User: The target is ribonuclease P protein subunit p20 from Rhabditomorpha.

Target sequence: MTGRFDPAKQSVKKRPPTKVSARNQFYVKKKTCLAQQTKRIEELLQKEFDEVYVHGLGASLNKALTLVLELQRRSNGTLMADIQTSTVNVTDDIYSLSDEAEAGERSRPLSAVHVKLYIGVR

Starting minibinder: FNFNLAFALKMASQFSSAQLDALLQFMRSVDIVMDAMEEDGEGSEEERREALSNVKATFEALKRALEASGMSEEAKTFLESAKDQIKALE

Backbone model:
């Protein structure tokens, strides 16, 4: 019996993706409330920042796109979006819980979108 | 359920207010059906059916909005892919 995952003998801990830590950086999750984030981002662009960044990774790509589209719709064409797509490698740690299990790291690709939002009329 | 994100954003930058609204309603209905499909319980079957019906309705509204202004090849490809993915959910 070799090579199989066994929760009693192995543990997987997913490393979080590397994030930019700032108040103008938004990572969209599946459960993100779009109405609340729309309002928050509009406030930040009005009061604190010249630009805001929205990121969607993996399963959250559709929700990140929807957020950007809603912000553009509410802005009546004044909000500009510069879009970049990427593949982000995410490293999972495999921990041995017994002498018979192997430990290691695994890397897997994750699709990502990165959107710079700013007011472009001026 | 996956869309060409770069195309969707390019479409949004070139669309009328009505076309953008139709796209948003479609994208929101897709989010709802995707959430319903993740659940493992039989208690969500009615939610799943309603969500799928809504996706079909918003898809037809989006298709109509795009047809009214003439469709690019990218728009046709997007709609065909969405149609196939909706059928896969049935």
């Amino acid at each position: 019996m070799t090579g199989r995952f066994d929760p009693a003998k192995q543990s997987v801990k997913k490393r979080p993706p590397t994030k930019v830590s700032a108040r103008n950086q938004f990572y969209v999750k599946k459960k993100t409330c779009l109405a609340q984030q729309t309002k928050r981002i509009e406030e930040l662009l009005q009061k604190e920042f010249d630009e805001v960044y929205v990121h969607g990774l993996g399963a959250s790509l559709n929700k990140a796109l929807t957020l950007v589209l809603e912000l553009q719709r509410r802005s009546n064409g004044t909000l500009m979006a510069d879009i970049q797509t990427s593949t982000v490698n995410v490293t999972d740690d495999i921990y041995s819980l017994s002498d018979e299990a192997e430990a290691g790291e695994r890397s897997r690709p994750l699709s990502a979108v990165h959107v710079k939002l700013y007011i472009g009329v001026r | 359920f996956n869309f060409n994100l770069a195309f969707a954003l390019k479409m949004a930058s070139q669309f009328s207010s009505a076309q953008l609204d139709a796209l948003l309603q479609f994208m929101r209905s897709v989010d709802i059906v995707m959430d319903a499909m993740e659940e493992d319980g039989e208690g969500s079957e009615e939610e799943r059916r309603e969500a799928l019906s809504n996706v079909k309705a918003t898809f037809e509204a989006l298709k109509r909005a795009l047809e009214a202004s003439g469709m690019s090849e990218e728009a046709k490809t997007f709609l065909e892919s969405a149609k196939d993915q909706i059928k896969a959910l049935e």

Advisor: All structures and binding outcomes here are computed by a model rather than measured.

User: In the binder's helix 2, S17 has no steady target contact, while D31 hydrogen-bonds to target N62 and packs against K63. Would S17->N/D31->N strengthen the predicted grip?

Advisor: Yes, it strengthens predicted binding, so this variant becomes the template, the best design so far and the base for further substitutions. N17 makes no steady contact. N31 keeps the old contacts and adds a hydrogen bond to target T66, while binder L9 picks up target V68. An amide can donate as well as accept hydrogen bonds, which may suit this polar patch, though neither substitution is tested alone.

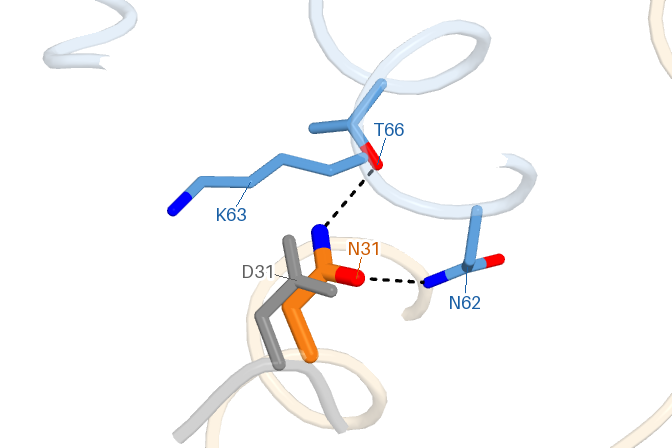
D31->N beside target N62, K63 and T66, with the old side chain gray, the new one orange and target residues blue. Throughout, dashed lines are the polar contacts of just the one model drawn; only those that persist from model to model count as bonds in the text.

User: Binder L9, in helix 1, packs against target L65, V68, L69 and I83. What's the predicted outcome of L9->M?

Advisor: No meaningful shift, so the template stays. M9 lies against target A81 and I83 instead. The flexible methionine seems to trade one set of hydrophobic contacts for another.

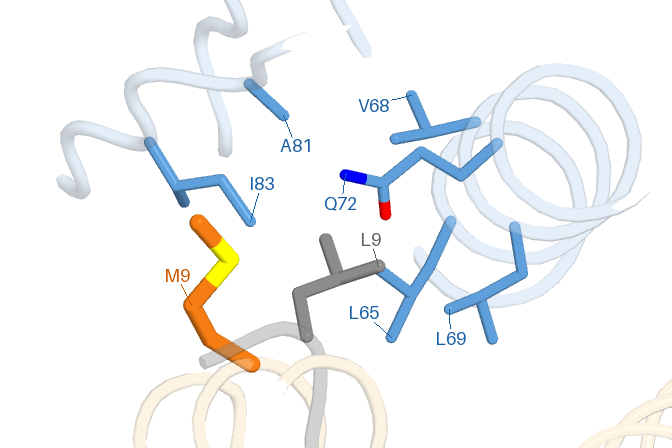
L9->M with target L65, V68, L69, A81 and I83.

User: Binder Q14, in helix 1, has no steady target contact. In what direction, if any, would Q14->E move predicted binding?

Advisor: It stays put, and Q14 remains. E14 finds no partner either, so the added charge probably has little to act on.

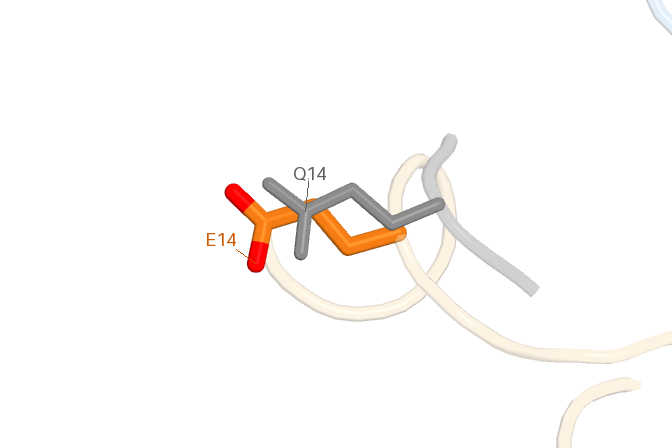
Q14->E, with no target residue close enough to draw.

User: Binder L5, in helix 1, packs against target L61 and L65, and D21, in helix 2, grazes target R73. Is the L5->N/D21->E variant predicted to bind better than the template?

Advisor: No, it is predicted to be a poorer binder and is dropped. N5 keeps L65 but loses L61, and E21 still only grazes R73. Asparagine may be too short here, and it is a weak helix former, but the two effects cannot be separated.

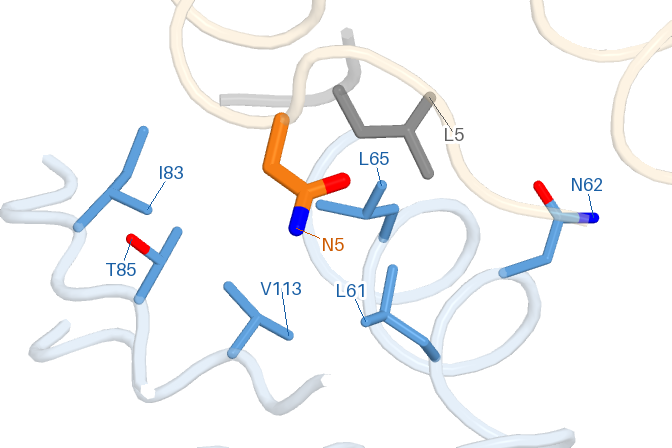
L5->N with nearby target residues, including L61, N62 and L65.

User: Binder F7, in helix 1, makes no lasting contact with the target. True or false: F7->L would outperform the template in predicted binding.

Advisor: False, the two are predicted to tie, and F7 stays. L7 also sits off the interface, which likely explains why the ring is dispensable.

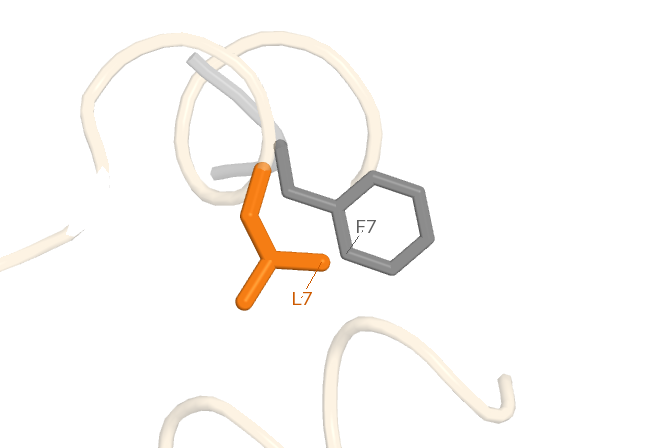
F7->L, with no target residue near enough to show.

User: Binder M34, in helix 2, brushes target A59 and N62, while Q85, in helix 4, has no steady contact. I need predicted binding at least as good as the template's. Does M34->Q/Q85->F clear that bar?

Advisor: Yes, it is predicted to surpass it and becomes the template. Q34 only brushes N62 and F85 makes no steady contact, so their own contacts don't explain the gain. Binder N31 adds a hydrogen bond to the backbone of target K63, hinting at an indirect effect of either substitution.

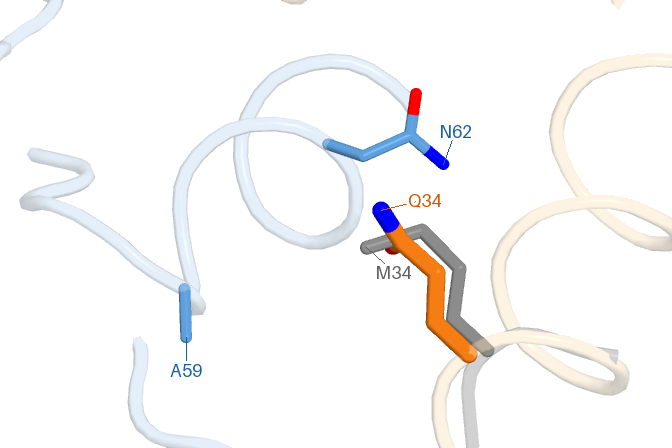
M34->Q near target A59 and N62.

User: In the binder's helix 2, L24 packs against target L69 and E70, and V30 against target N62. Would L24->M/V30->F tighten the modelled grip?

Advisor: No, it greatly weakens the predicted grip, and the template stands. M24 keeps its partners and adds T66, and F30 still meets N62. Elsewhere, binder L20 loses target L69, the backbone of binder M27 loses its hydrogen bond to N62, and binder E38 stops packing against target K30. One or both replacements may push helix 2 out of position.

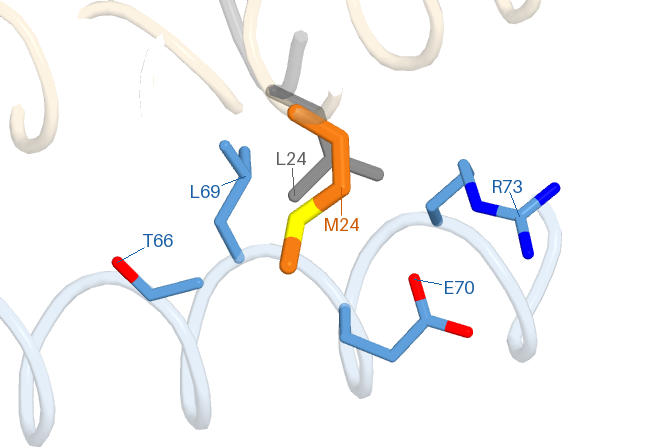
L24->M with target T66, L69, E70 and R73.

User: Binder L23, in helix 2, rests on target L69. What's the computed outcome of L23->F?

Advisor: A reduction in predicted binding, so L23 stays. F23 still rests on L69, but binder M27 and N31 lose their hydrogen bonds to target N62, and M27 leaves target T66. The bulkier ring probably displaces the helix, disturbing contacts farther along it.

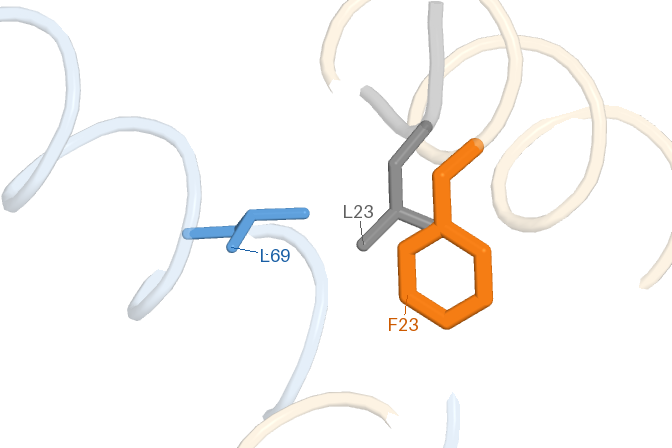
L23->F next to target L69.

User: Binder A6, in helix 1, lightly touches target L65, I83 and T85, and L24 packs against target L69 and E70. Which way, if at all, would A6->T/L24->A move predicted binding?

Advisor: Downward, so neither is kept. T6 makes only glancing contacts, and A24 meets target R73 instead of L69 and E70. Binder M27 gains L69 and the backbone of binder F3 bonds to target N62, but M27 and N31 lose their bonds to N62, and binder L20 loses L69. Alanine may fill leucine's space poorly and let the binder shift, although T6 could contribute.

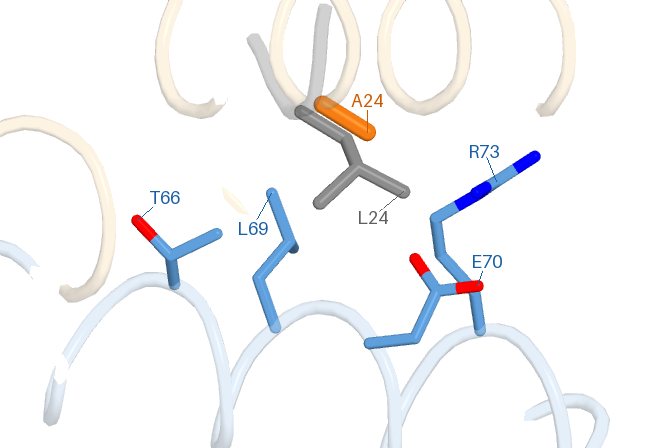
L24->A with target T66, L69, E70 and R73.

User: Binder K10, in helix 1, packs against target I83, and L24 against target L69 and E70. Is K10->G/L24->M expected to make a better binder than the template?

Advisor: No, it is predicted to be far poorer and is discarded. The model cannot place it on the target with confidence, so there are no reliable contacts to read. Glycine removes the side chain that meets I83 and tends to destabilize helices. M24 appears in both large losses so far, which makes it suspect without isolating it.

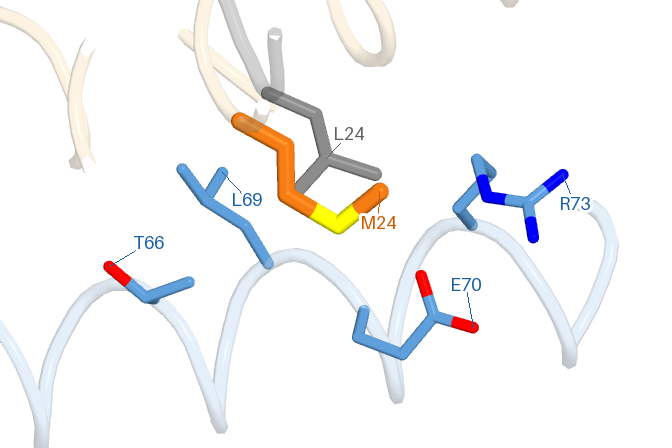
L24->M, here paired with K10->G, near target T66, L69, E70 and R73.

User: Binder N2, in a loop, has no steady contact, while L20, in helix 2, packs against target L69 and R73. True or false: N2->E/L20->N would beat the template in predicted binding.

Advisor: False, it is predicted to underperform, and the template is unchanged. Neither E2 nor N20 holds a steady contact. The likelier cause is position 20, where the short asparagine gives up leucine's packing without gaining a bond, though E2 is not ruled out.

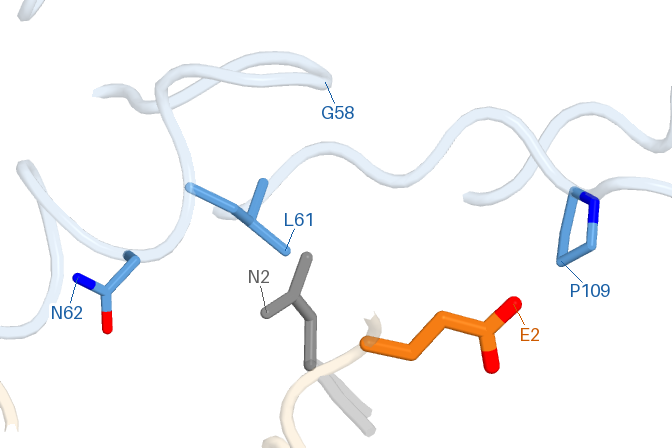
N2->E with target G58, L61, N62 and P109.

User: In the current template, binder L5 packs against target N62 and L65. Does L5->Q at least equal the template's predicted binding?

Advisor: Yes, it is predicted to exceed it, and becomes the template. Q5 still packs against L65 and now hydrogen-bonds to N62, although binder L20 loses its packing on target L69 and R73. Glutamine is longer than the asparagine tried here earlier, which may let it cover the hydrophobic surface while its amide reaches N62.

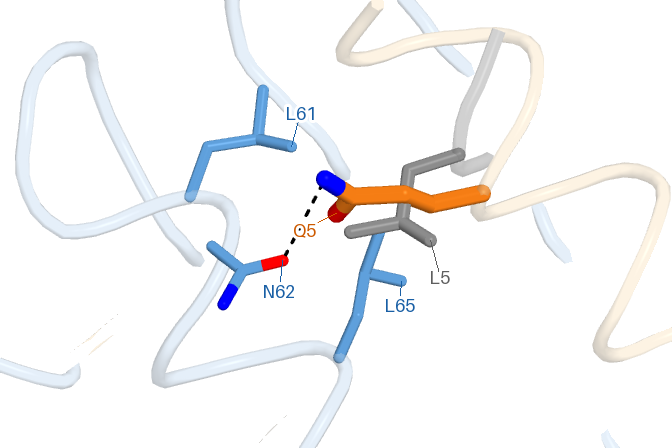
L5->Q with target L61, N62 and L65.

User: Binder L20 now just grazes target L69. Binder E38, in a loop, packs against target K30 and forms a salt bridge with it. Would L20->Q/E38->D strengthen the computed grip?

Advisor: Yes, predicted binding strengthens, and both substitutions enter the template. Q20 packs against target R73 and hydrogen-bonds to it, while D38 keeps the salt bridge without the packing. Glutamine plausibly has the reach that asparagine lacks here, although D38 may share the credit.

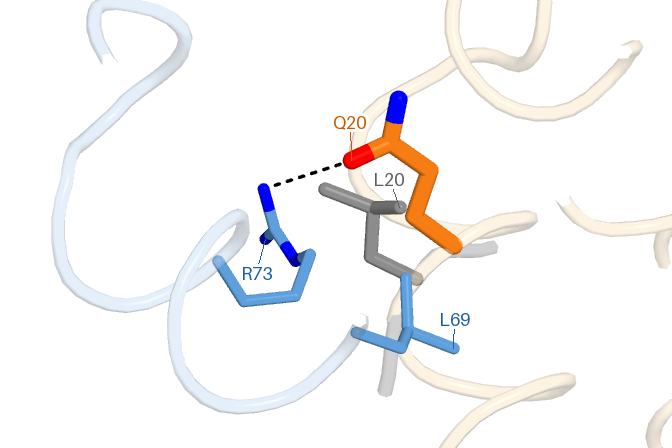
L20->Q with target L69 and R73.

User: Binder Q20 holds target R73 by packing and a hydrogen bond, and R28, also in helix 2, forms a salt bridge with target E70. What's the predicted outcome of Q20->S/R28->L?

Advisor: A large reduction in predicted binding, so both are rejected. S20 merely grazes target L69, and L28 packs against target T66 with no charge to offer E70. Binder N17 also loses its hydrogen bond and packing with R73, and binder D35 its salt bridge with target K63. Losing these polar links together probably explains the drop, though each substitution's share is unknown.

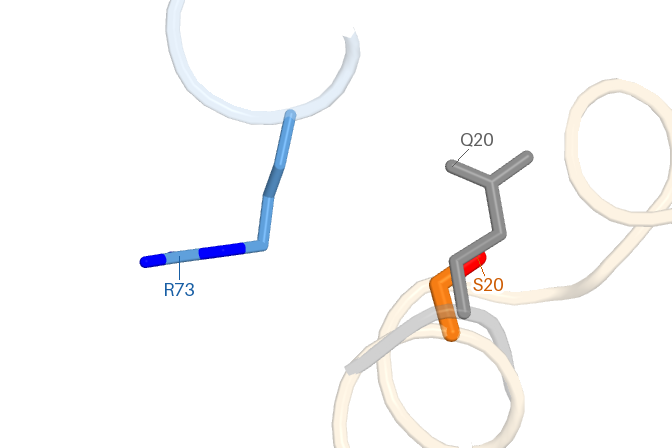
Q20->S beside target R73.

User: Binder E42, in a loop, and A75, in helix 4, have no steady target contacts. Where, if anywhere, would E42->D/A75->G move predicted binding?

Advisor: Nowhere appreciable, and the template stays. D42 and G75 are likewise off the interface. Binder N17 stops packing against target R73, apparently at little cost.

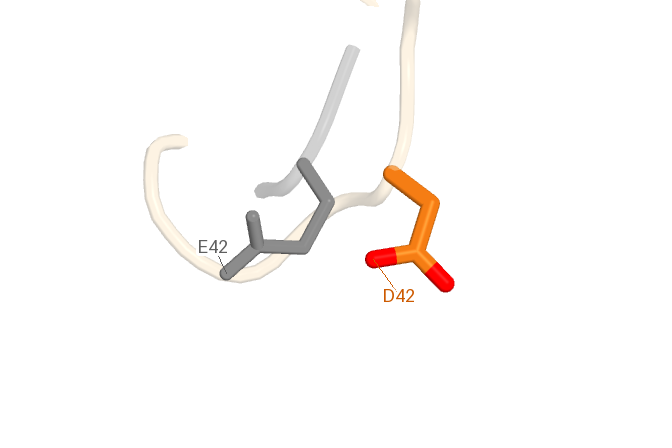
E42->D, with no target residue within drawing distance.

User: Binder N4, in a loop, and F7, in helix 1, both lack steady target contacts. Is N4->P/F7->L predicted to bind better than the template?

Advisor: No, they are predicted to be on par, so neither is kept. P4 and L7 make no steady contact either, and proline is probably tolerated because it lies outside the helix.

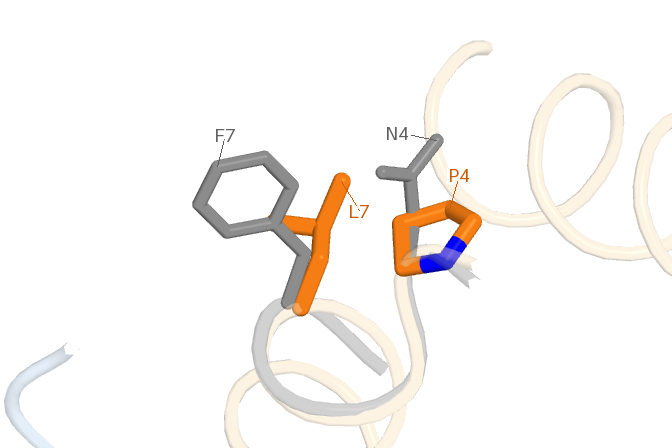
N4->P/F7->L, with no target residue close enough to draw.

User: Which design is best overall?

Advisor: The template carrying L5->Q/S17->N/L20->Q/D31->N/M34->Q/E38->D/Q85->F. It is predicted to bind far better than the start, with a confidently modelled interface.

Final sequence: FNFNQAFALKMASQFSNAQQDALLQFMRSVNIVQDAMDEDGEGSEEERREALSNVKATFEALKRALEASGMSEEAKTFLESAKDFIKALE

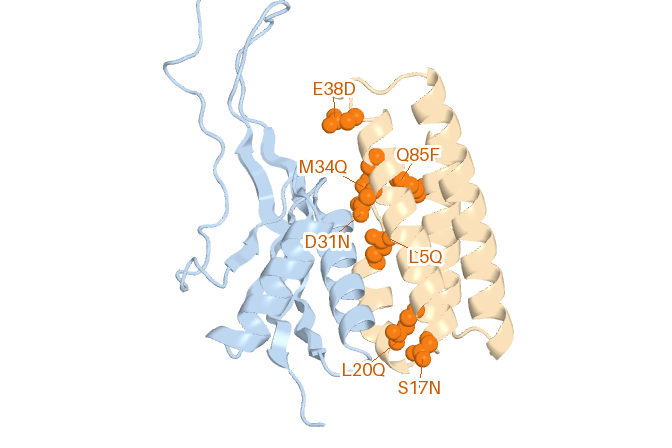
The whole final complex, with the target pale blue, the binder pale orange and side chains that differ from the start as orange spheres.

User: What does this target want from a binder?

Advisor: The predictions favor a hydrophobic core bordered by polar contacts, mostly along the target helix spanning N62 to R73. Binder L9, L23, L24 and M27 cover target L65, V68 and L69, while L9 and K10 meet I83 on a target strand. Methionine is tolerated at 9, but leucine is the favored choice at 23 and 24.

Around that core, the predictions favor amides that can reach their partners: binder Q5 for target N62, N31 for target N62, T66 and the K63 backbone, and N17 and Q20 for target R73. Complementary charges complete the modelled interface, pairing binder D21 with target R73, R28 with E70, D35 with K63 and D38 with K30.

The predictions argue against an aromatic ring at binder position 23. Less certainly, since these come in pairs, they disfavor methionine or alanine at 24, phenylalanine at 30, glycine at 10, short polar side chains at 5 and 20, and removing the charge at 28. The substitutions tried at 4, 7, 14, 42 and 75, away from the interface, leave predicted binding about the same.